A binder at this site has to cover exposed hydrophobic side chains while also accommodating the acidic ones scattered among them. Burying a leucine is usually favorable, but burying a carboxylate costs it water, which hydrogen bonds or a positive charge must replace. The target is a Rieske domain-containing protein from an Acidobacteriota bacterium, and the binder is an antibody Fv. All structures and binding effects here are computed, with no experimental measurement behind them.

Target sequence: MAGNYQELQAKMTWFKAATLDQLKERKKALVCIQGLDILIVYDSGTVHALENICSHEDASLFEGCIEGDDILCPLHSWRFNYKTGSCLTGDDFDLPVYKTKIVNNTIWVDVEE

Starting Fv: VH: QVQLVQSGAEVKKPGSSVKVSCKASGGTFSGLGISWVRQAPGQGLEWMGWINPSRGKTNYAQKFQGRVIITADESSNTAYMELNSLKSEDTAVYYCAKPDTVTLFGGRRTSPYGLAIWGQGTMVTVSS VL: DIVLTQTPLSLPVSLGDQASISCRSSQSLDNIFIANTIHWYLQKPGQSPKLLIYKISFRLSGVPDRFSGSGSGTDFTLKISRVEAEDLGVYFCSQSSYSPPSTFGAGTKLELK

Structure prediction before any mutation:
């Protein structure tokens, strides 16, 4: 009986990332969660999380510019929708996205695959 | 895997300049750029500056501002560090180094940010 | 400018000892908008530095698990659980993010008694 409890224990996949107030002022933040580089973007009351490493040539998207619903890679201006991870510049370059939630003033990110 | 190969050792007189090259093979520096780090004999590591070759952006440590010029030639996949107005205190091994990216299980990618890939070093001796 | 202070500067050990090296930052590194973090390097005589630990606690592939990193805020530590001959050399801590500037600690020489 005791061994089965350990096997049924759910893995923690939700992690605290930032506060909503911090993100409203800065528009984006970069966090390391479980070794993952996660770009967090604030957009009009919503928060989105995606892989920070540009799939084209490994630039940091945190160093890029936000234009509308897109984050532009600072290297060659490759364009990614930060809500969906879709690459608008090339095929097969989409980025992983992560689920988010806001509890009180805290932003949480789910790193479960 | 990316390898960084640097130009050979140099002996220089005070007041002259040195230009060290760093050639990448098996990849490029364009994603996260490339740094130059020096080490005087028996001393620690000293970050000098950095370039992102595709954007032509540079950043120099304040100590070297005005004396160091870091450039890159994307067609030859080579970065250069030029140090001017050499003094005996500039005697050191000069390294180029860059971050790498790693792919985790599940295809997720991360960068250590740390300098994972180093050149072999170039000894520069400044003496009369 | 972030200054890193390493202690001790020299650490004499016997093979099999546990070793502990401290790196103290002049500023807290808990700022998600700057994304600065701590890395650890080993430099053996006549060799280029080798990255061992990145983002405080993550071992680069091929680094033995006897190496561990920890810390937060301003205080960071590298530990070696059982020193082997191949571990001797100079250890540097460094801070960086995706973009410059970067700094190094002065180094800690791990050497036999």
């Amino acid at each position: 009986m005791a061994g089965n409890y350990q096997e049924l224990q759910a893995k923690m996949t939700w992690f605290k990332a930032a506060t909503l107030d911090q993100l409203k002022e800065r528009k984006k933040a970069l966090v390391c969660i479980q070794g993952l580089d996660i770009l967090i973007v604030y957009d009009s009351g919503t928060v989105h999380a995606l892989e920070n490493i540009c799939s084209h040539e490994d630039a940091s998207l945190f160093e890029g510019c936000i234009e509308g619903d897109d984050i532009l890679c600072p290297l060659h201006s490759w364009r990614f929708n930060y809500k969906t991870g879709s690459c608008l510049t090339g095929d097969d370059f989409d980025l992983p996205v992560y689920k988010t939630k806001i509890v009180n003033n805290t932003i949480w990110v789910d790193v479960e695959e | 895997q990316v390898q960084l190969v640097q130009s050979g050792a140099e002996v220089k007189k005070p007041g002259s300049s040195v230009k060290v090259s760093c050639k990448a093979s098996g990849g490029t520096f364009s994603g996260l750029g490339i740094s130059w780090v020096r080490q005087a004999p028996g001393q620690g590591l000293e970050w000098m500056g950095w370039i992102n070759p595709s954007r032509g952006k540079t950043n120099y440590a304040q100590k070297f501002q005005g004396r160091v010029i870091i450039t890159a030639d994307e067609s030859s996949n080579t970065a250069y560090m030029e140090l001017n107005s050499l003094k005996s205190e500039d005697t050191a091994v000069y390294y180029c180094a860059k971050p790498d990216t790693v792919t985790l299980f599940g295809g997720r990618r991360t960068s250590p940010y740390g300098l994972a890939i180093w050149g072999q070093g170039t000894m520069v001796t400044v003496s009369s | 400018d972030i200054v890193l202070t390493q202690t001790p500067l020299s650490l004499p050990v016997s093979l099999g000892d546990q070793a502990s090296i401290s790196c103290r930052s002049s500023q807290s590194l808990d700022n998600i908008f700057i994304a600065n973090t701590i890395h650890w390097y080993l430099q053996k005589p006549g060799q280029s530095p080798k990255l061992l630990i990145y983002k405080i606690s993550f071992r680069l592939s091929g680094v033995p698990d006897r190496f561990s990193g920890s810390g937060s805020g301003t205080d960071f530590t590298l530990k070696i659980s059982r020193v082997e001959a191949e571990d001797l050399g100079v250890y540097f801590c460094s801070q960086s993010s995706y973009s410059p500037p970067s700094t190094f600690g002065a180094g800690t020489k791990l050497e036999l008694k």

Numbering runs sequentially along each chain and follows no antibody scheme. Binder residues carry the label VH or VL, and unlabeled residues belong to the target.

In the starting model, CDR-H3 lies across Leu36 and offers polar groups to Asp37 and Asp58, while CDR-H1 and CDR-H2 reach the loops bearing Glu57, Pro74 and Leu75. The light chain covers the strand around Leu30, the helical residues Gln22 and Arg26, and the loop at Gln34 and Gly35. This design is the first baseline, and each variant is built on, and compared with, the baseline of the moment.

VH Ser54Asp, in CDR-H2, leaves predicted binding about the same. The serine packs against Leu75, and so does the aspartate. A leucine side chain offers nothing to either a hydroxyl or a carboxylate, so the new charge has no evident partner, though it seems to be tolerated. The baseline keeps serine.

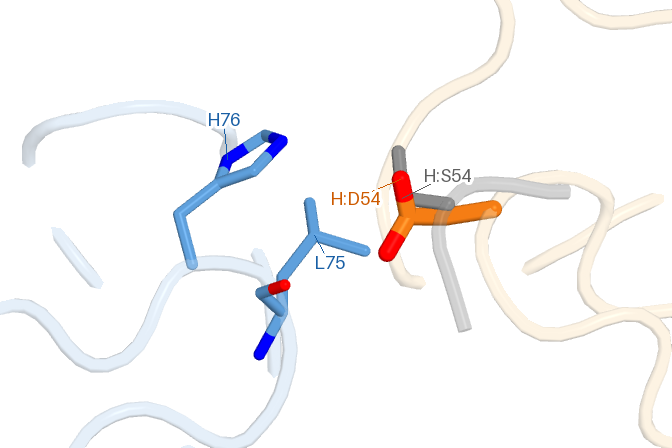
VH Ser54Asp near Leu75 and His76, with the old side chain in gray, the new one in orange and target residues in blue. The close-ups each come from a single predicted structure, whose polar contacts are dashed; the description keeps to bonds found in a majority of the models.

With VH Arg109Lys, in CDR-H3, the model finds binding about as likely as before. The arginine forms a salt bridge with Asp58, packs on Ile53 and hydrogen bonds to the Cys54 backbone, while its own backbone bonds to Glu51. Lysine only grazes Glu51. Elsewhere, VH Tyr113 loses its hydrogen bond to Asp37 and VL Ile32 leaves Ala18. The contacts do not explain why so much can go at no apparent cost. Arginine stays.

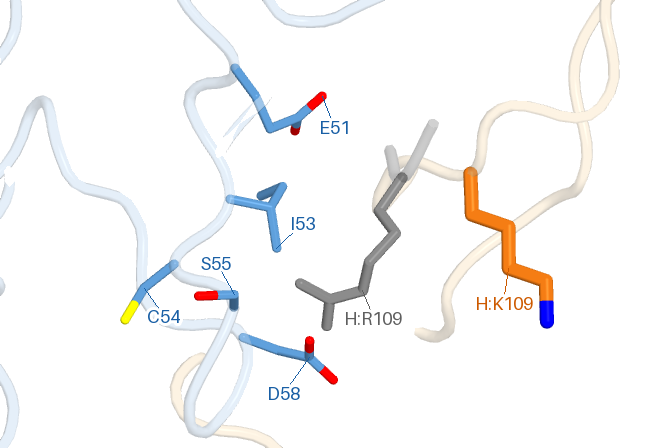
VH Arg109Lys with Glu51, Ile53, Cys54 and Asp58 of the target.

VH Leu104Lys, also in CDR-H3, makes no clear difference to predicted binding. Both residues pack on Leu36. Lysine's methylene chain can probably stand in for leucine while its amino group stays in water. The change is not kept.

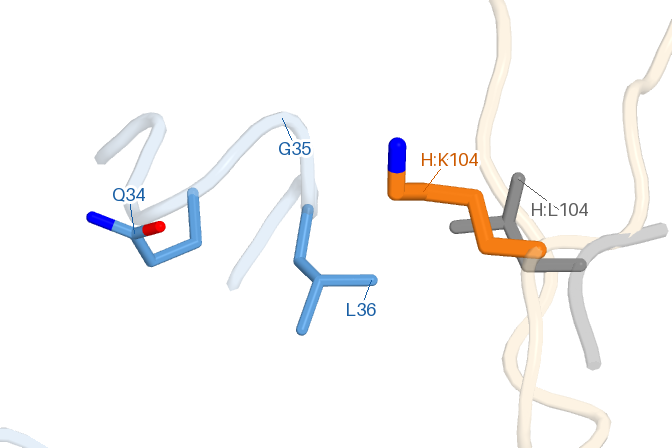
VH Leu104Lys beside the target's Gln34, Gly35 and Leu36.

In CDR-L1, VL Phe33Met is about as likely to bind as the baseline, by the model. Methionine takes over the ring's packing against Gln22, Arg26 and Ala29, which suggests that a flexible nonpolar chain covers this surface adequately in the present pose. Phenylalanine is retained.

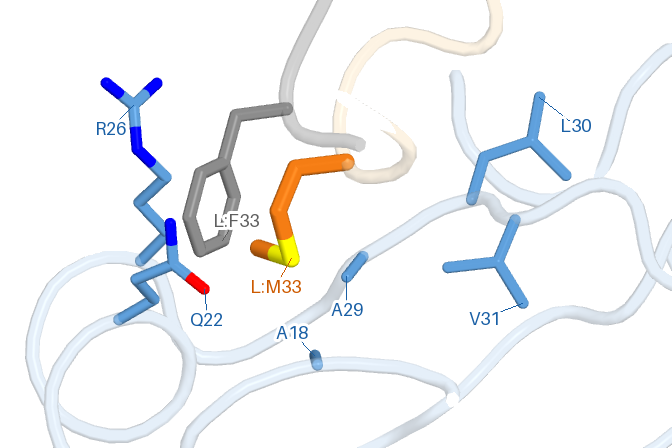
VL Phe33Met near Gln22, Arg26 and Ala29, with the old binder laid onto the new pose.

VH Tyr113His, in CDR-H3, is predicted to strengthen binding. Tyrosine packs on Asp37 and hydrogen bonds to it, whereas the smaller histidine hardly reaches it, and the backbone bond from VH Ser111 to Asp37 also disappears. The gains are in the light chain, where VL Phe33 adds packing on Lys28 and VL Ser99 finds a hydrogen bond to Glu63. One reading is that less bulk near Asp37 lets the Fv settle differently, since the local contacts alone would suggest a loss. This variant becomes the baseline.

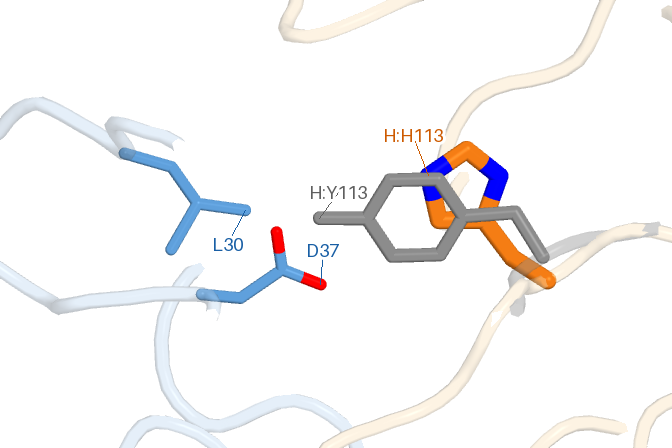
VH Tyr113His with the target's Leu30 and Asp37.

VL Phe58Gly, in CDR-L2, is far less likely to bind, by the model. The phenyl ring lies against Gln34 and Gly35, and glycine makes no lasting contact in its place. VH Thr110 also loses its hydrogen bond to the Asp37 backbone. Because Gly35 has no side chain, it exposes a stretch of backbone well suited to a flat ring. Removing that ring probably costs the packing and loosens the neighboring CDR-H3 as well. The change is dropped.

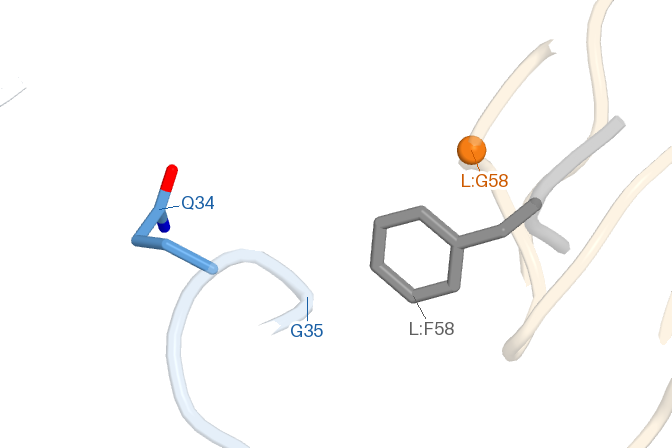
VL Phe58Gly at the target loop carrying Gln34 and Gly35.

VL Phe33Met, now made on the baseline containing VH His113, is predicted to weaken binding. Here phenylalanine covers Gln22, Arg26, Lys28 and Ala29. Methionine keeps Gln22 and Ala29 and picks up Ala18, but gives up both basic residues. Its neighbor VL Ile32 loses packing on Ala29 and a backbone-to-backbone bond with Leu30, although VH His113 gains a hydrogen bond to Asp37. The ring may matter more now that it reaches Lys28 and CDR-L1 sits against the strand. A change that was neutral in one background can thus be costly in another, and phenylalanine stays.

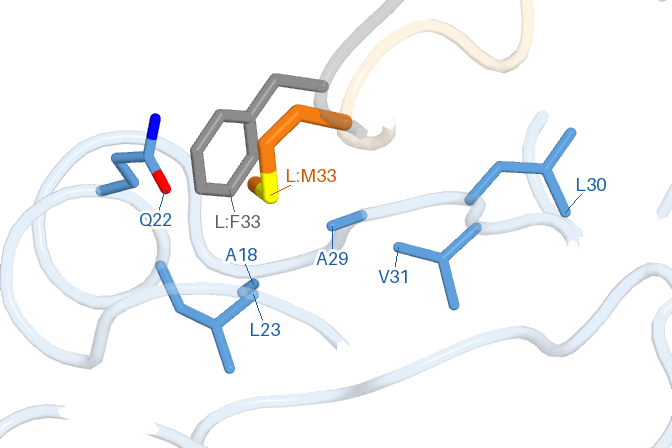
VL Phe33Met near Ala18, Gln22, Ala29 and Leu30, with the old binder laid onto the new pose.

The model rates VH Ser54Gly, in CDR-H2, as more likely to bind. Serine packs on Leu75, while glycine merely brushes it, and no new contact accounts for the gain. Since aspartate and serine performed alike earlier, it may be that neither polar group suits the leucine, or that glycine allows an easier turn in the loop. Glycine is carried forward into the baseline.

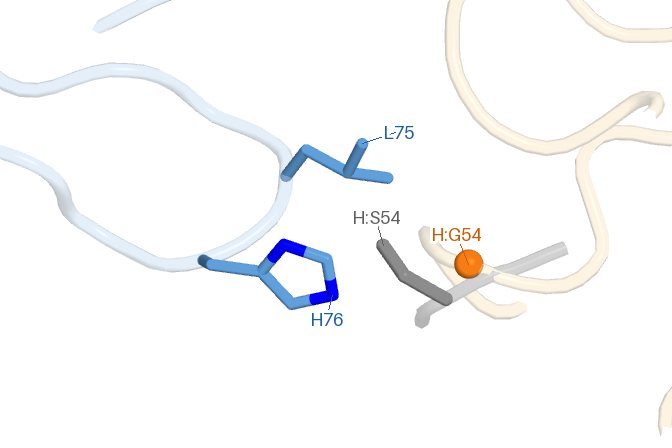
VH Ser54Gly next to the target's Leu75 and His76.

For VL Ala35Pro, in CDR-L1, the prediction is weaker binding. Alanine and proline both pack on Leu30, and VH His113 even gains a hydrogen bond to Asp37, so the contacts give no reason for the decline. Proline removes a backbone NH and restricts the chain, which could strain this loop. The baseline keeps alanine.

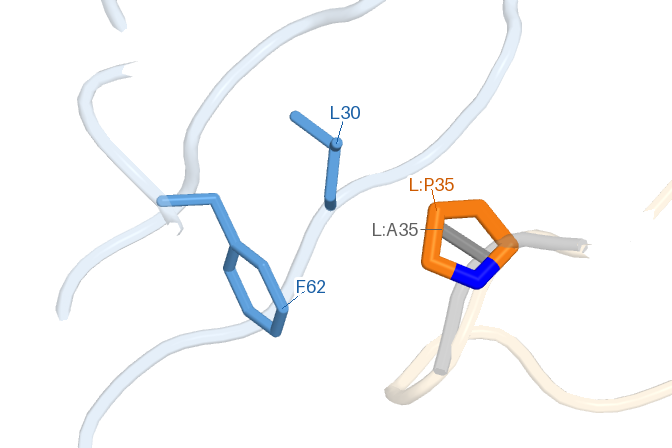
VL Ala35Pro with Leu30 and Phe62 of the target.

VH Arg108Leu, in CDR-H3, makes the Fv less likely to bind, by the model. Arginine packs on Leu36, Pro96 and the target's Tyr98, and hydrogen bonds to the Glu112 backbone. Leucine preserves the packing but cannot make the bond. The position appears to use both parts of arginine, the aliphatic stem on the hydrophobic patch and the charged tip near the acidic C-terminus. Leucine is not adopted.

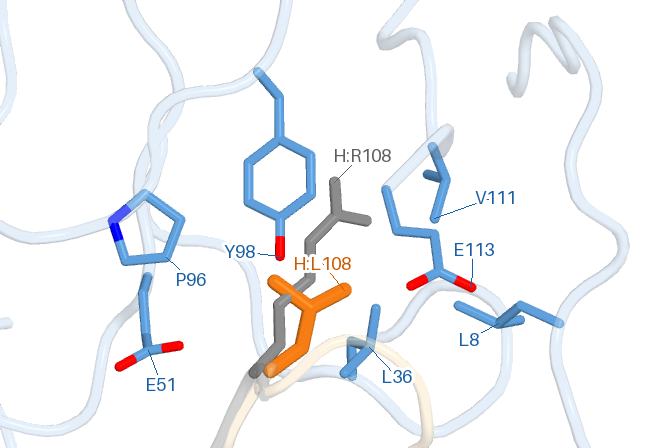
VH Arg108Leu among the target's Leu36, Pro96, Tyr98 and Glu113.

VL Tyr98Phe, in CDR-L3, is predicted to weaken binding. Either ring packs on Leu30, Asp37, Ile53 and Ser60, but without the hydroxyl the hydrogen bond to Asp37 is gone, as is the contact with Glu63. VH Ser111 regains its backbone bond to Asp37, while VH Phe105 leaves Val111 and VH Thr110 leaves Leu36. A ring that covers a carboxylate without bonding to it is a plausible source of the penalty. Tyrosine remains.

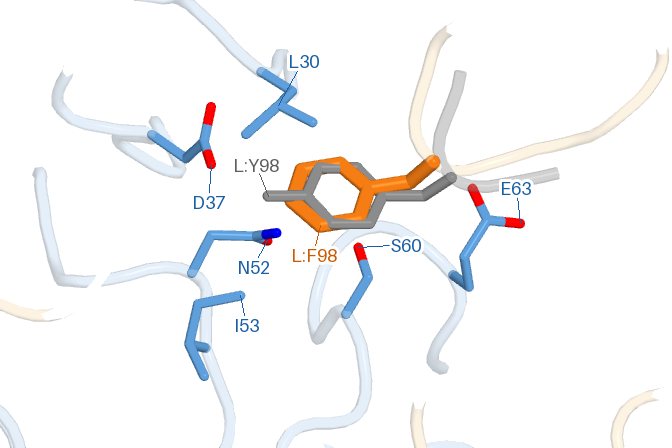
VL Tyr98Phe surrounded by Leu30, Asp37, Ile53, Ser60 and Glu63.

At the next position in CDR-L3, VL Ser99Tyr lowers the modelled likelihood of binding. Serine hydrogen bonds to Glu63, whereas tyrosine scarcely meets it, probably because its hydroxyl sits too far out. The pose also shifts: VH Phe105 loses Val111, VL Phe33 loses Lys28, and the framework residue VH Glu74 comes close to the like-charged Glu57. A hydrogen bond gained between VH His113 and Asp37 does not make up the difference, and serine is kept.

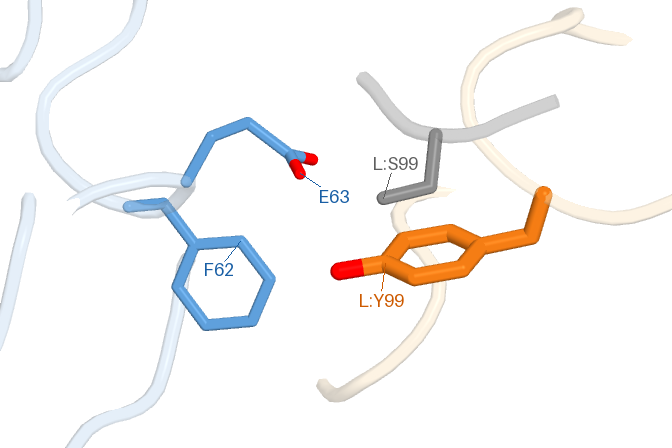
VL Ser99Tyr near Phe62 and Glu63, with the old binder laid onto the new pose.

VH Pro112Thr, in CDR-H3, is predicted to strengthen binding. Neither residue holds a steady contact with the target, so the effect is presumably indirect, with threonine freeing a backbone that proline constrained. The adjacent VH His113 now packs on Asp37 and hydrogen bonds to it, and VH Lys57 forms a salt bridge with Glu63. In exchange, VH Arg55 leaves Leu75, and VH Arg109 loses Ile53 and the Cys54 backbone. The histidine bond also appeared in variants that fared worse, so it is unlikely to be the whole explanation. The change joins the baseline.

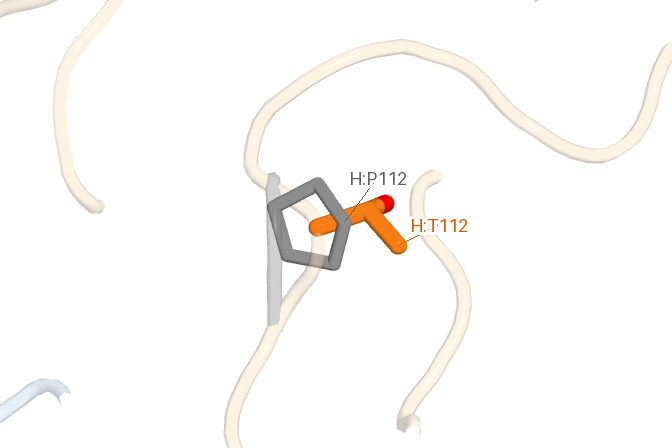
VH Pro112Thr, with no target residue close enough to be drawn.

VH Phe29Tyr, in CDR-H1, has no appreciable effect on predicted binding. Phenylalanine makes only glancing contact with Glu57, and tyrosine has no stable contact at all, so the added hydroxyl finds no partner on the target. The baseline is unchanged.

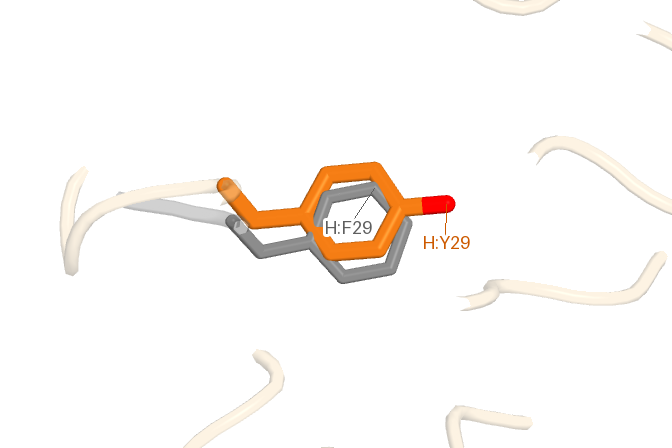
VH Phe29Tyr, shown without target residues because none is near enough.

The best design overall is VH Ser54Gly + Tyr113His + Pro112Thr, with the light chain unaltered. By the model it is far more likely to bind than the starting Fv, and its interface is predicted with confidence.

Final Fv: VH: QVQLVQSGAEVKKPGSSVKVSCKASGGTFSGLGISWVRQAPGQGLEWMGWINPGRGKTNYAQKFQGRVIITADESSNTAYMELNSLKSEDTAVYYCAKPDTVTLFGGRRTSTHGLAIWGQGTMVTVSS VL: DIVLTQTPLSLPVSLGDQASISCRSSQSLDNIFIANTIHWYLQKPGQSPKLLIYKISFRLSGVPDRFSGSGSGTDFTLKISRVEAEDLGVYFCSQSSYSPPSTFGAGTKLELK

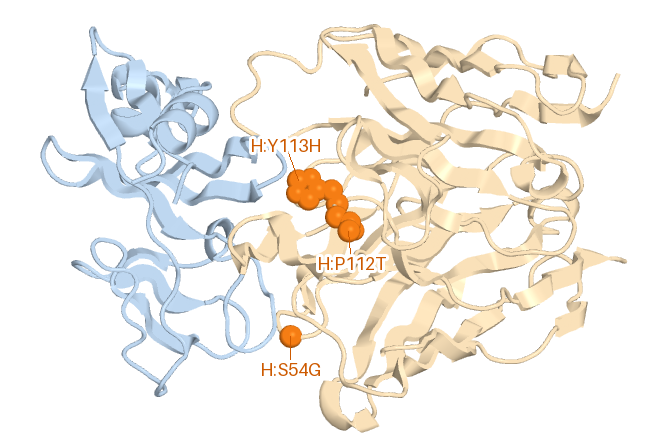
The final complex, with the target in pale blue, the binder in pale orange and the side chains that differ from the start as orange spheres.

For this target, the predictions favor aromatic cover from the light chain: VL Phe58 over Gln34 and Gly35, whose removal is the costliest change tried, and VL Phe33 against Gln22, Arg26 and Ala29. Near the acidic residues they favor side chains that can hydrogen bond. VL Tyr98 packs on Leu30 and bonds to Asp37 or, in the final model, Glu63, and VL position 99 does better with serine than tyrosine. VH Arg108 suits the patch at Leu36 and the target's Tyr98 by combining packing with a polar tip.

In the final model, Asp37 is met by VH Thr110, VH His113 and VL Lys55, Asp58 by VH Thr101 and VH Arg109, and Glu63 by VH Lys57. Of these, only VH positions 109 and 113 were varied, and lysine is tolerated at the former. The predictions also favor less bulk at VH positions 54 and 113, and no proline at VH 112 or VL 35. They argue against stripping the light-chain rings, removing hydrogen-bond donors beside acidic groups, and judging a change by its own contacts alone.